# Antibody Fv variants against the molybdopterin synthase sulfur carrier subunit

Target, the molybdopterin synthase sulfur carrier subunit: MPVTVRYFAGARAAAGVDSETRDAGTLDELVGQLVASHGERLEKVLTACSFLVDGTSTRDRSLALAPGAVVDVLPPFAGG

Starting antibody Fv: VH: QVQLVQSGAEVKKPGSSVKVSCKASGYTSDDPIDSWVRQAPGQGLEWMGRILPVFGITNYAQKFQGRVTITADKSTSTAYMELSSLRSEDTAVYYCARAEEGSLSDTAMGYWGQGTTVTVSS VL: QSVLTQPPSASGTPGQRVTISCSGSSSNMGNDYVNWYQQLPGTAPKLLIYDANKRPRGVPDRFSGSKSGTSASLAISGLQSEDEADYYCAALDLSSKEVVFGGGIKLTVL

Co-folded model of the target and the binder:
């Protein structure tokens, strides 16, 4: 099952969509796909943003993503 | 366009608390981000913290950690800032501000309340 | 001792171009999240520039922002008497995890 990405606030403005799905096994792989698709505006946001993976805050970009995981892209420092 | 209206001026004694309200009206965003900034007389701007009400997440400046509490009531479109253990150096104008839509960091404060003067004196 | 450094004052004459500086560090000026505020006496601050060089709706294009390395600049062309105000830079500090301000600069129009 693909991973669902949900964008909030500045990330939504940079991505131009509210959500999308991707086939990625790690957060780092997911980030790479999103940058490739959306370009420099989103890349800048992703350098400072916060992530929730299935509601849990993480800074570990190597985190494995379970099939059907939900990744929230939040403003800087959200979640800690 | 959003308008932010703050509660009225307050005079407080040292050691007490103050709670300032900030009500949003007009167009409102689905995921607003509200900040609090204060300014002591004759001095510069000082960021206190912010709230992301959709997520129930707050961030506080280190200087105010443990004394400041920022909350929001989604049903009334109102944010609150409470500062405890007041001292004379907390005498300031307290502003609420809402993030500029389209800003990539959500830290640009595009809409400001009128300010609330809090005076701490014995 | 603000985290961001601004000169305390600047001056210019009507019609002149004035540049107002702001200096920081890699932790707060390593990104483009630099914002500028104008504060007229007795009023709330007003956002002039966000994300280094973007103007909100209603801000005249004679206000412009730029950033290079750990320094940011606000330029005001065609200086007017109503531009006499305090100007603050602000940035997102990724190390302290908070918004930081410059000390403000008083612009006098002579």

The target site combines a largely nonpolar surface, formed by strand residues F8 and L74 and the P75–A78 loop, with helices bearing the positively charged R12, R41 and K44. Numbering is sequential along each chain and follows no antibody scheme. All structures are computed, and the outcomes drawn from them are predictions that no experiment has tested.

Round 1. The starting Fv, as the first parent sequence, receives heavy-chain D31H and F55M. In CDR-H1, D31 forms a salt bridge with target R12 and a hydrogen bond to the A9 backbone, while F55 in CDR-H2 rests on target F8 and L74. The variant ranks worse. Its binding geometry is uncertain, and either the altered polar contacts or the missing aromatic ring could be responsible.

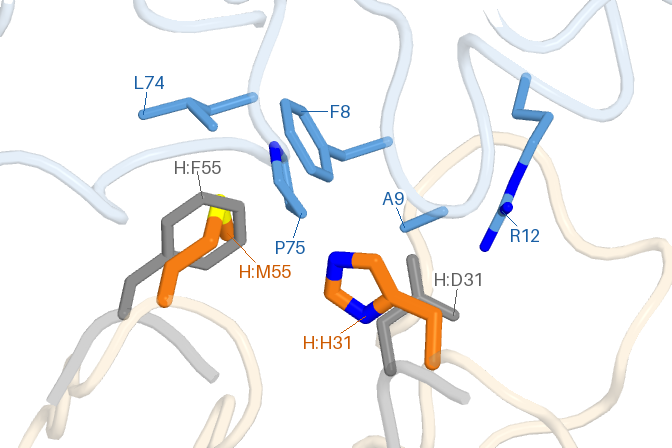
Heavy-chain D31H and F55M near target F8, A9, R12 and L74, with old side chains gray, new ones orange and target residues blue. In every panel, a dashed line is a polar contact in that particular model; the description keeps to bonds found in a majority of the models.

Round 2. Heavy-chain I57M in CDR-H2 is paired with heavy-chain D106G in CDR-H3. I57 touches target A78, and D106 lies against target A9 and P75 while hydrogen-bonding to the G10 backbone. Predicted binding is weaker. No reliable structure shows which substitution matters more.

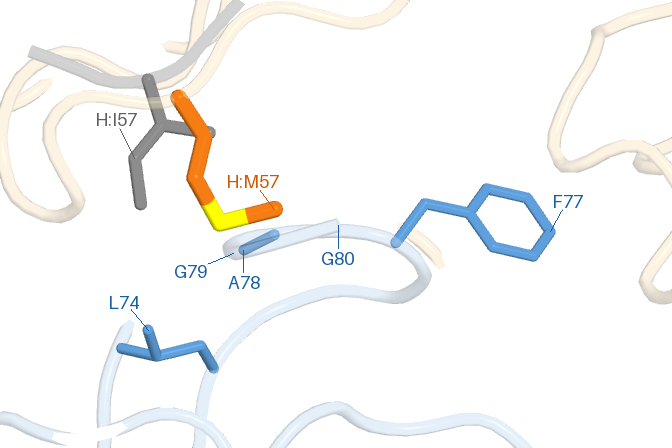
Heavy-chain I57M, overlaid on the parent pose, near target L74, F77 and A78.

Round 3. Heavy-chain I57M alone alters the contact with target A78. The result is a predicted loss. The methionine cannot be placed with confidence, but a compact, branched side chain may fit here better than a flexible one.

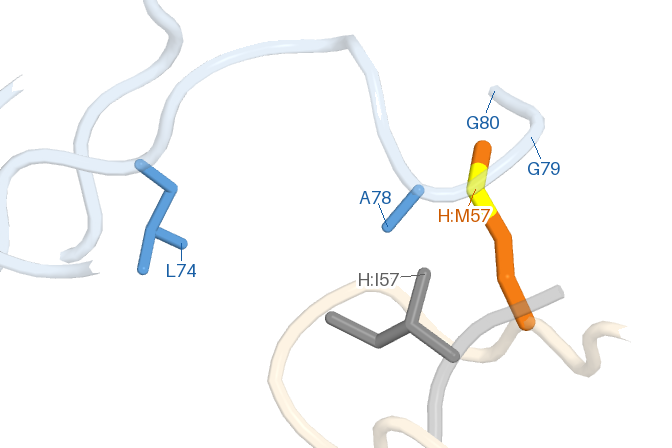
Heavy-chain I57M near target L74, A78, G79 and G80.

Round 4. Heavy-chain I57E changes the same neighbor of target A78, and light-chain L94F changes a CDR-L3 contact with target F77. This variant ranks far worse. Its contacts are unresolved, though a charge on a nonpolar surface and crowding by the larger ring are both plausible costs.

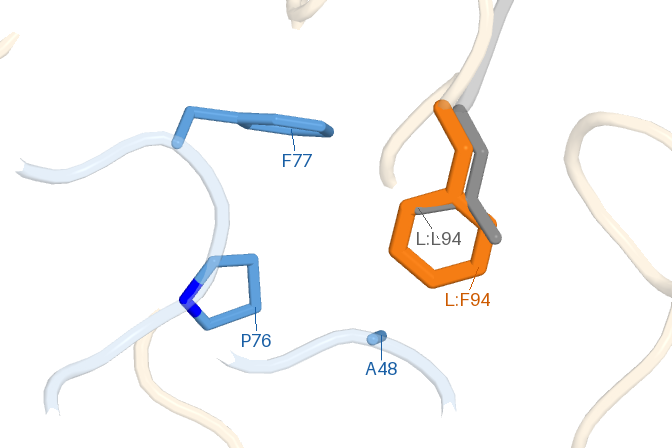
Light-chain L94F, overlaid on the parent pose, near target A48, P76 and F77.

Round 5. Heavy-chain S105F and D106G alter adjacent CDR-H3 positions. S105 only grazes target P75 and P76, whereas D106 engages target A9, G10 and P75. The variant is a poorer predicted binder. Added bulk beside a flexible glycine might reshape the loop, but the model is too uncertain to show this.

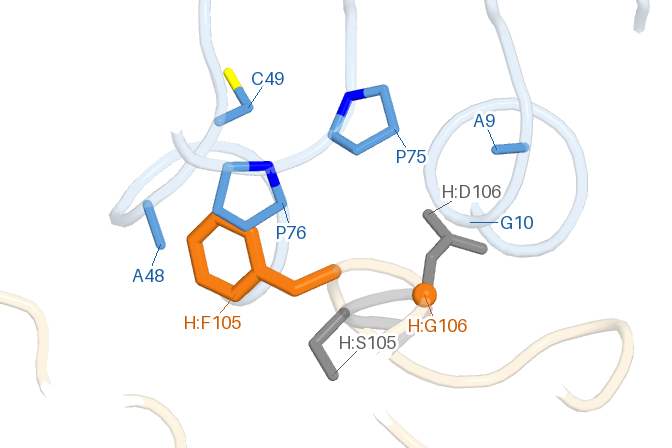
Heavy-chain S105F and D106G, overlaid on the parent pose, near target A9, G10, P75 and P76.

Round 6. Heavy-chain L104R accompanies light-chain Y33I. L104 in CDR-H3 sits against target A14 and V45, and Y33 in CDR-L1 hydrogen-bonds to the backbone of target K44. The pair ranks worse. No dependable pose emerges, although arginine probably suits neither the nonpolar contact nor the nearby positive charges.

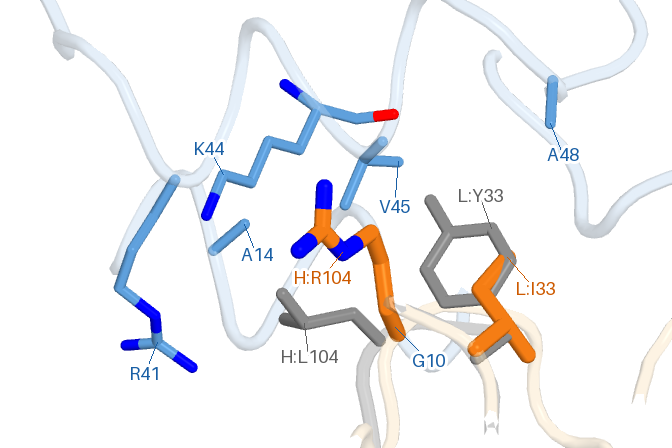
Heavy-chain L104R and light-chain Y33I, overlaid on the parent pose, near target A14, R41, K44 and V45.

Round 7. Heavy-chain I57M, beside target A78, is combined with light-chain E98D, at a CDR-L3 position that skims target F77. Predicted binding weakens. The new contacts are uncertain, and shortening the acid apparently does not offset the cost of the methionine.

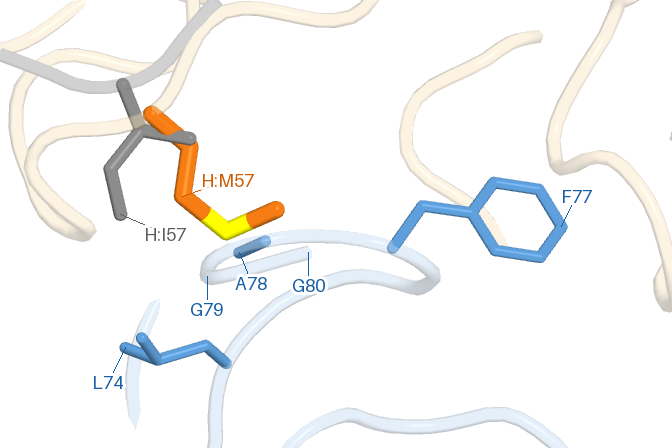
Heavy-chain I57M, overlaid on the parent pose, beside target F77, A78 and G79.

Round 8. Light-chain E98W replaces the glutamate at the edge of target F77. The ranking is essentially unchanged, and the starting Fv remains the parent sequence. W98 finds no lasting partner, which suggests a peripheral position, although heavy-chain L104 picks up a contact with target R41.

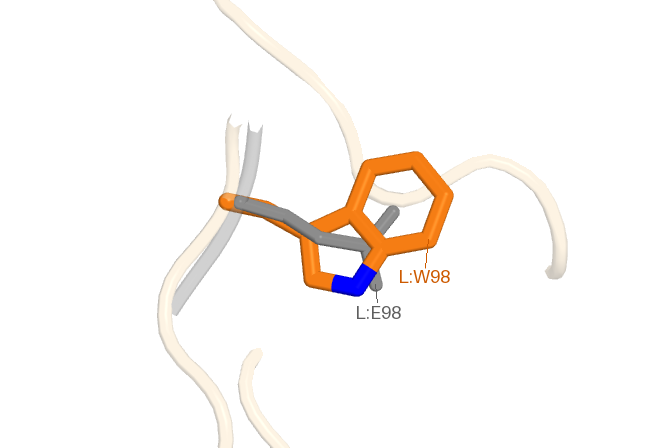
Light-chain E98W, with no target residue close enough to draw.

Round 9. Heavy-chain D31S is made with light-chain K97F. D31 bonds to target A9 and R12, while K97 in CDR-L3 touches target F77 and lies near the like-charged R59. The predicted gain is large, and the variant becomes the parent sequence. F97 lies against target P76, F77 and A78. S31 keeps the A9 hydrogen bond and touches target F8, and heavy-chain D30 takes over the R12 salt bridge. CDR-H2 contacts also shift: heavy-chain L52 moves from target P75 to F77, F55 gains target D72, I57 leaves target A78, and N59 loses its bond to the F77 backbone. Exchanging charge repulsion for aromatic packing is a likely explanation, though neither substitution is tested alone.

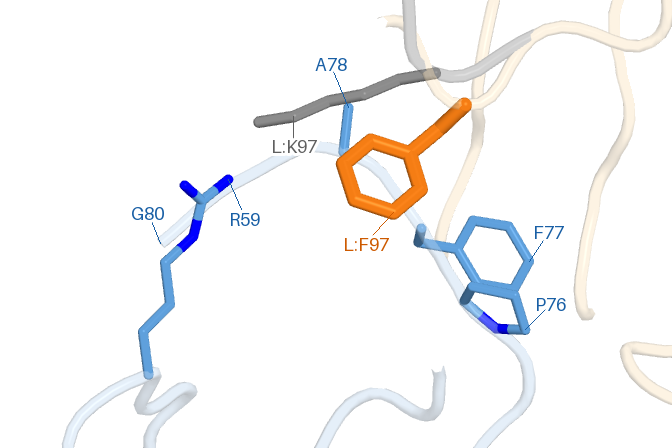
Light-chain K97F near target R59, P76, F77 and A78.

Round 10. Heavy-chain S31I and D106K replace the serine touching target F8 and A9 and the aspartate touching target A9, G10 and P75. Predicted binding is much weaker. Neither new side chain is reliably located, but both are larger and neither can accept a hydrogen bond from the target backbone, which may explain the loss.

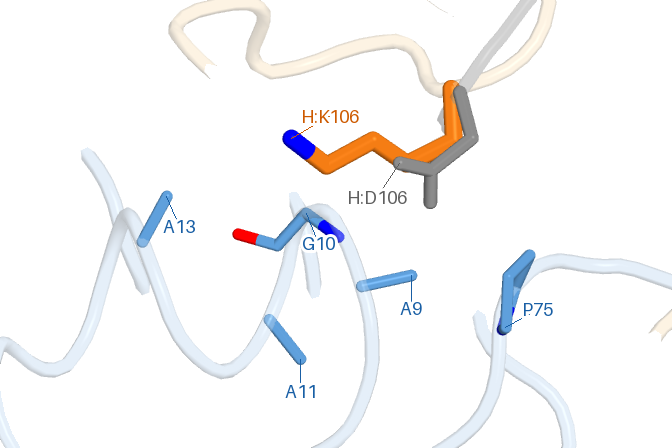
Heavy-chain D106K, overlaid on the parent pose, near target A9, G10, A13 and P75.

Round 11. Light-chain K54E reverses a CDR-L2 charge that has no persistent target contact. The variant ranks about level with the parent sequence and is not retained. E54 also lacks a partner, which probably explains the indifference, while heavy-chain N59 loses a hydrogen bond to the backbone of target A78.

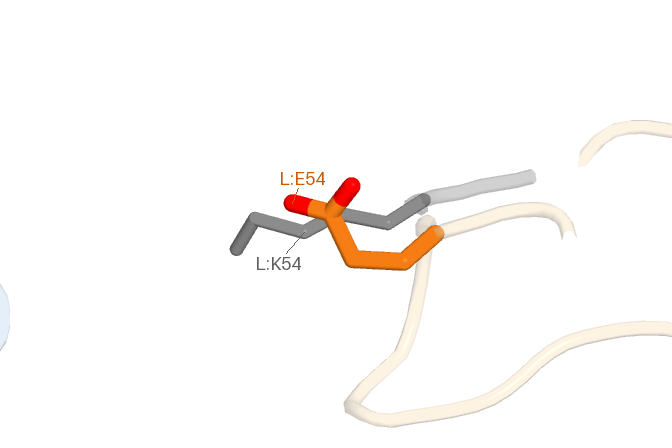
Light-chain K54E, with no target residue within drawing range.

Round 12. Heavy-chain D106G alone removes the side chain at a position contacting target A9, G10 and P75. A large predicted loss follows. The complex is poorly defined, but this parent sequence seems to depend on the aspartate for its contacts or for the shape of CDR-H3.

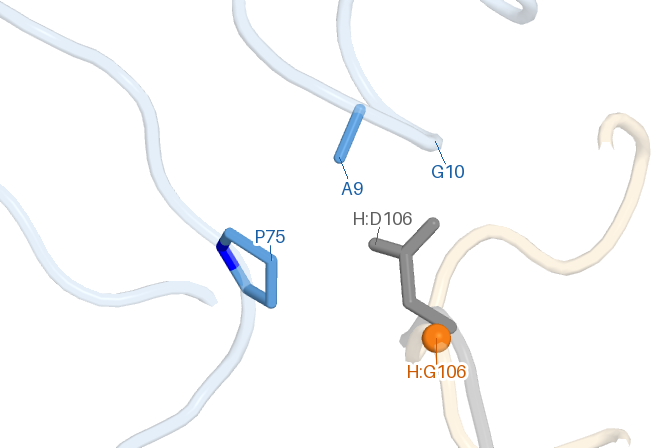
Heavy-chain D106G, overlaid on the parent pose, near target A9, G10 and P75.

Round 13. Heavy-chain L52Y and N59E both fall in CDR-H2. The leucine touches target L74 and F77, and the asparagine touches target F77 and hydrogen-bonds to the A78 backbone. The variant is a far poorer predicted binder. Its contacts cannot be assigned, although burying a hydroxyl or a charge against this nonpolar stretch could be costly.

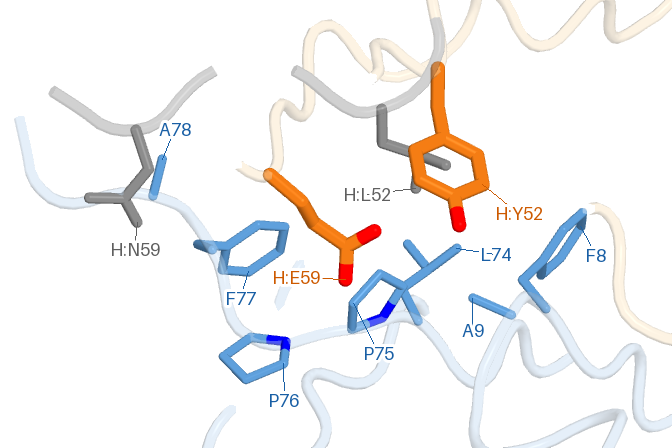
Heavy-chain L52Y and N59E near target F8, L74, F77 and A78.

Round 14. Heavy-chain L52F is paired with light-chain Y33F. The leucine contacts target L74 and F77, while the tyrosine touches target A48 and bonds to the K44 backbone. The pair ranks better and is carried forward. F52 spans target F8, P75 and F77, and F33 keeps the A48 contact without the hydrogen bond. Heavy-chain S31 trades target F8 and A9 for a hydrogen bond to R12. Broader aromatic packing may account for the gain, but the two substitutions are not separated.

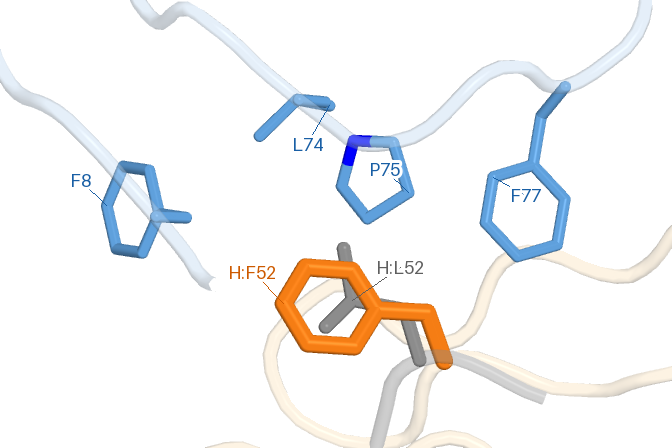
Heavy-chain L52F near target F8, L74, P75 and F77.

Round 15. Heavy-chain S31D returns aspartate to a position that now hydrogen-bonds to target R12. Predicted binding is stronger, and the substitution is kept. D31 touches target F8 and A9, bonds to the A9 backbone and takes the R12 salt bridge from heavy-chain D30. Aspartate probably benefits from making both polar interactions at once, which suggests that round 9 owes its gain to light-chain K97F.

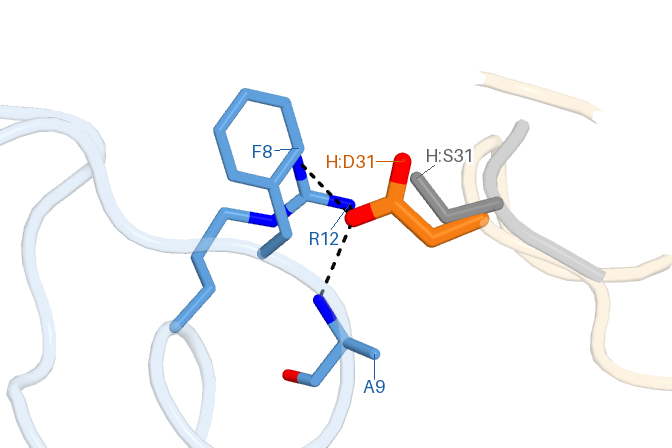
Heavy-chain S31D near target F8, A9 and R12.

Round 16. Heavy-chain D106G is combined with light-chain K54E. D106 still contacts target A9, G10 and P75, and K54 now lies near the like-charged target R41. The variant is a better predicted binder and becomes the parent sequence. E54 rests against R41 in a salt bridge, while G106 only brushes P75. Heavy-chain I33, F52 and N59 gain contacts with target F77, L74 and A78, respectively, as heavy-chain D31 and F52 shed some other packing. Turning repulsion into attraction plausibly helps, and glycine may let the interface settle. In an earlier parent sequence, however, K54E alone is neutral and D106G alone is a large loss, so the gain appears to depend on their pairing or on the intervening substitutions.

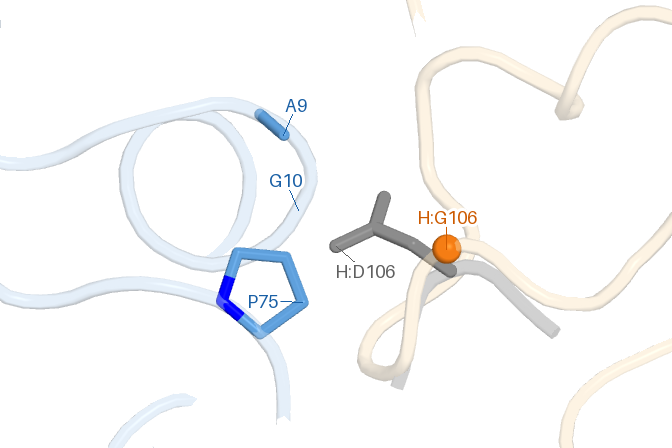
Heavy-chain D106G near target A9, G10 and P75.

The round 16 variant is the best overall and ranks far better than the starting Fv. It carries heavy-chain L52F and D106G and light-chain Y33F, K54E and K97F, and its interface is modeled with confidence.

Final sequence: VH: QVQLVQSGAEVKKPGSSVKVSCKASGYTSDDPIDSWVRQAPGQGLEWMGRIFPVFGITNYAQKFQGRVTITADKSTSTAYMELSSLRSEDTAVYYCARAEEGSLSGTAMGYWGQGTTVTVSS VL: QSVLTQPPSASGTPGQRVTISCSGSSSNMGNDFVNWYQQLPGTAPKLLIYDANERPRGVPDRFSGSKSGTSASLAISGLQSEDEADYYCAALDLSSFEVVFGGGIKLTVL

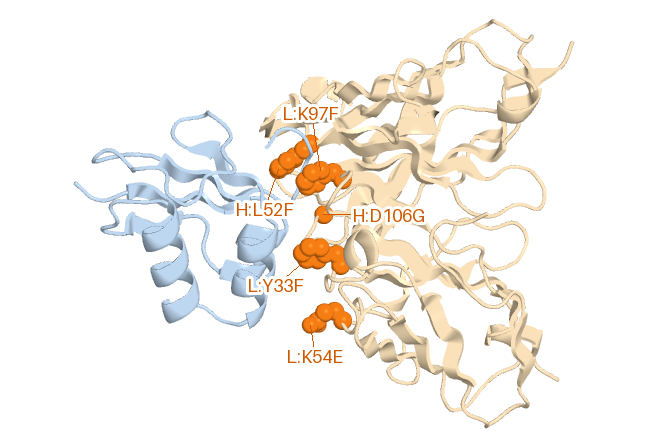
The whole final complex, with the target pale blue, the binder pale orange and side chains that differ from the start as orange spheres.

The predictions favor a binder that covers target F8 and L74–A78 with aromatic and aliphatic side chains. Phenylalanines at heavy-chain 52 and 55 and light-chain 97 carry much of this surface, supported by heavy-chain I33 and I57 and light-chain L92 and L94, while heavy-chain R50 and N59 hydrogen-bond to the loop backbone. On the helices, the predictions favor nonpolar packing from heavy-chain L104 and light-chain F33, with acids facing the positive charges: heavy-chain D31 at target R12, light-chain D32 at target K44, and light-chain D51 and E54 at target R41.

They disfavor methionine at heavy-chain 57. On the less direct evidence of paired substitutions, they also disfavor glutamate at heavy-chain 57 or 59, tyrosine at heavy-chain 52, and positive charge at heavy-chain 104 or 106 or light-chain 97. Glycine at heavy-chain 106 is favored only in the final combination, and every other variant that replaces this aspartate is a poorer predicted binder.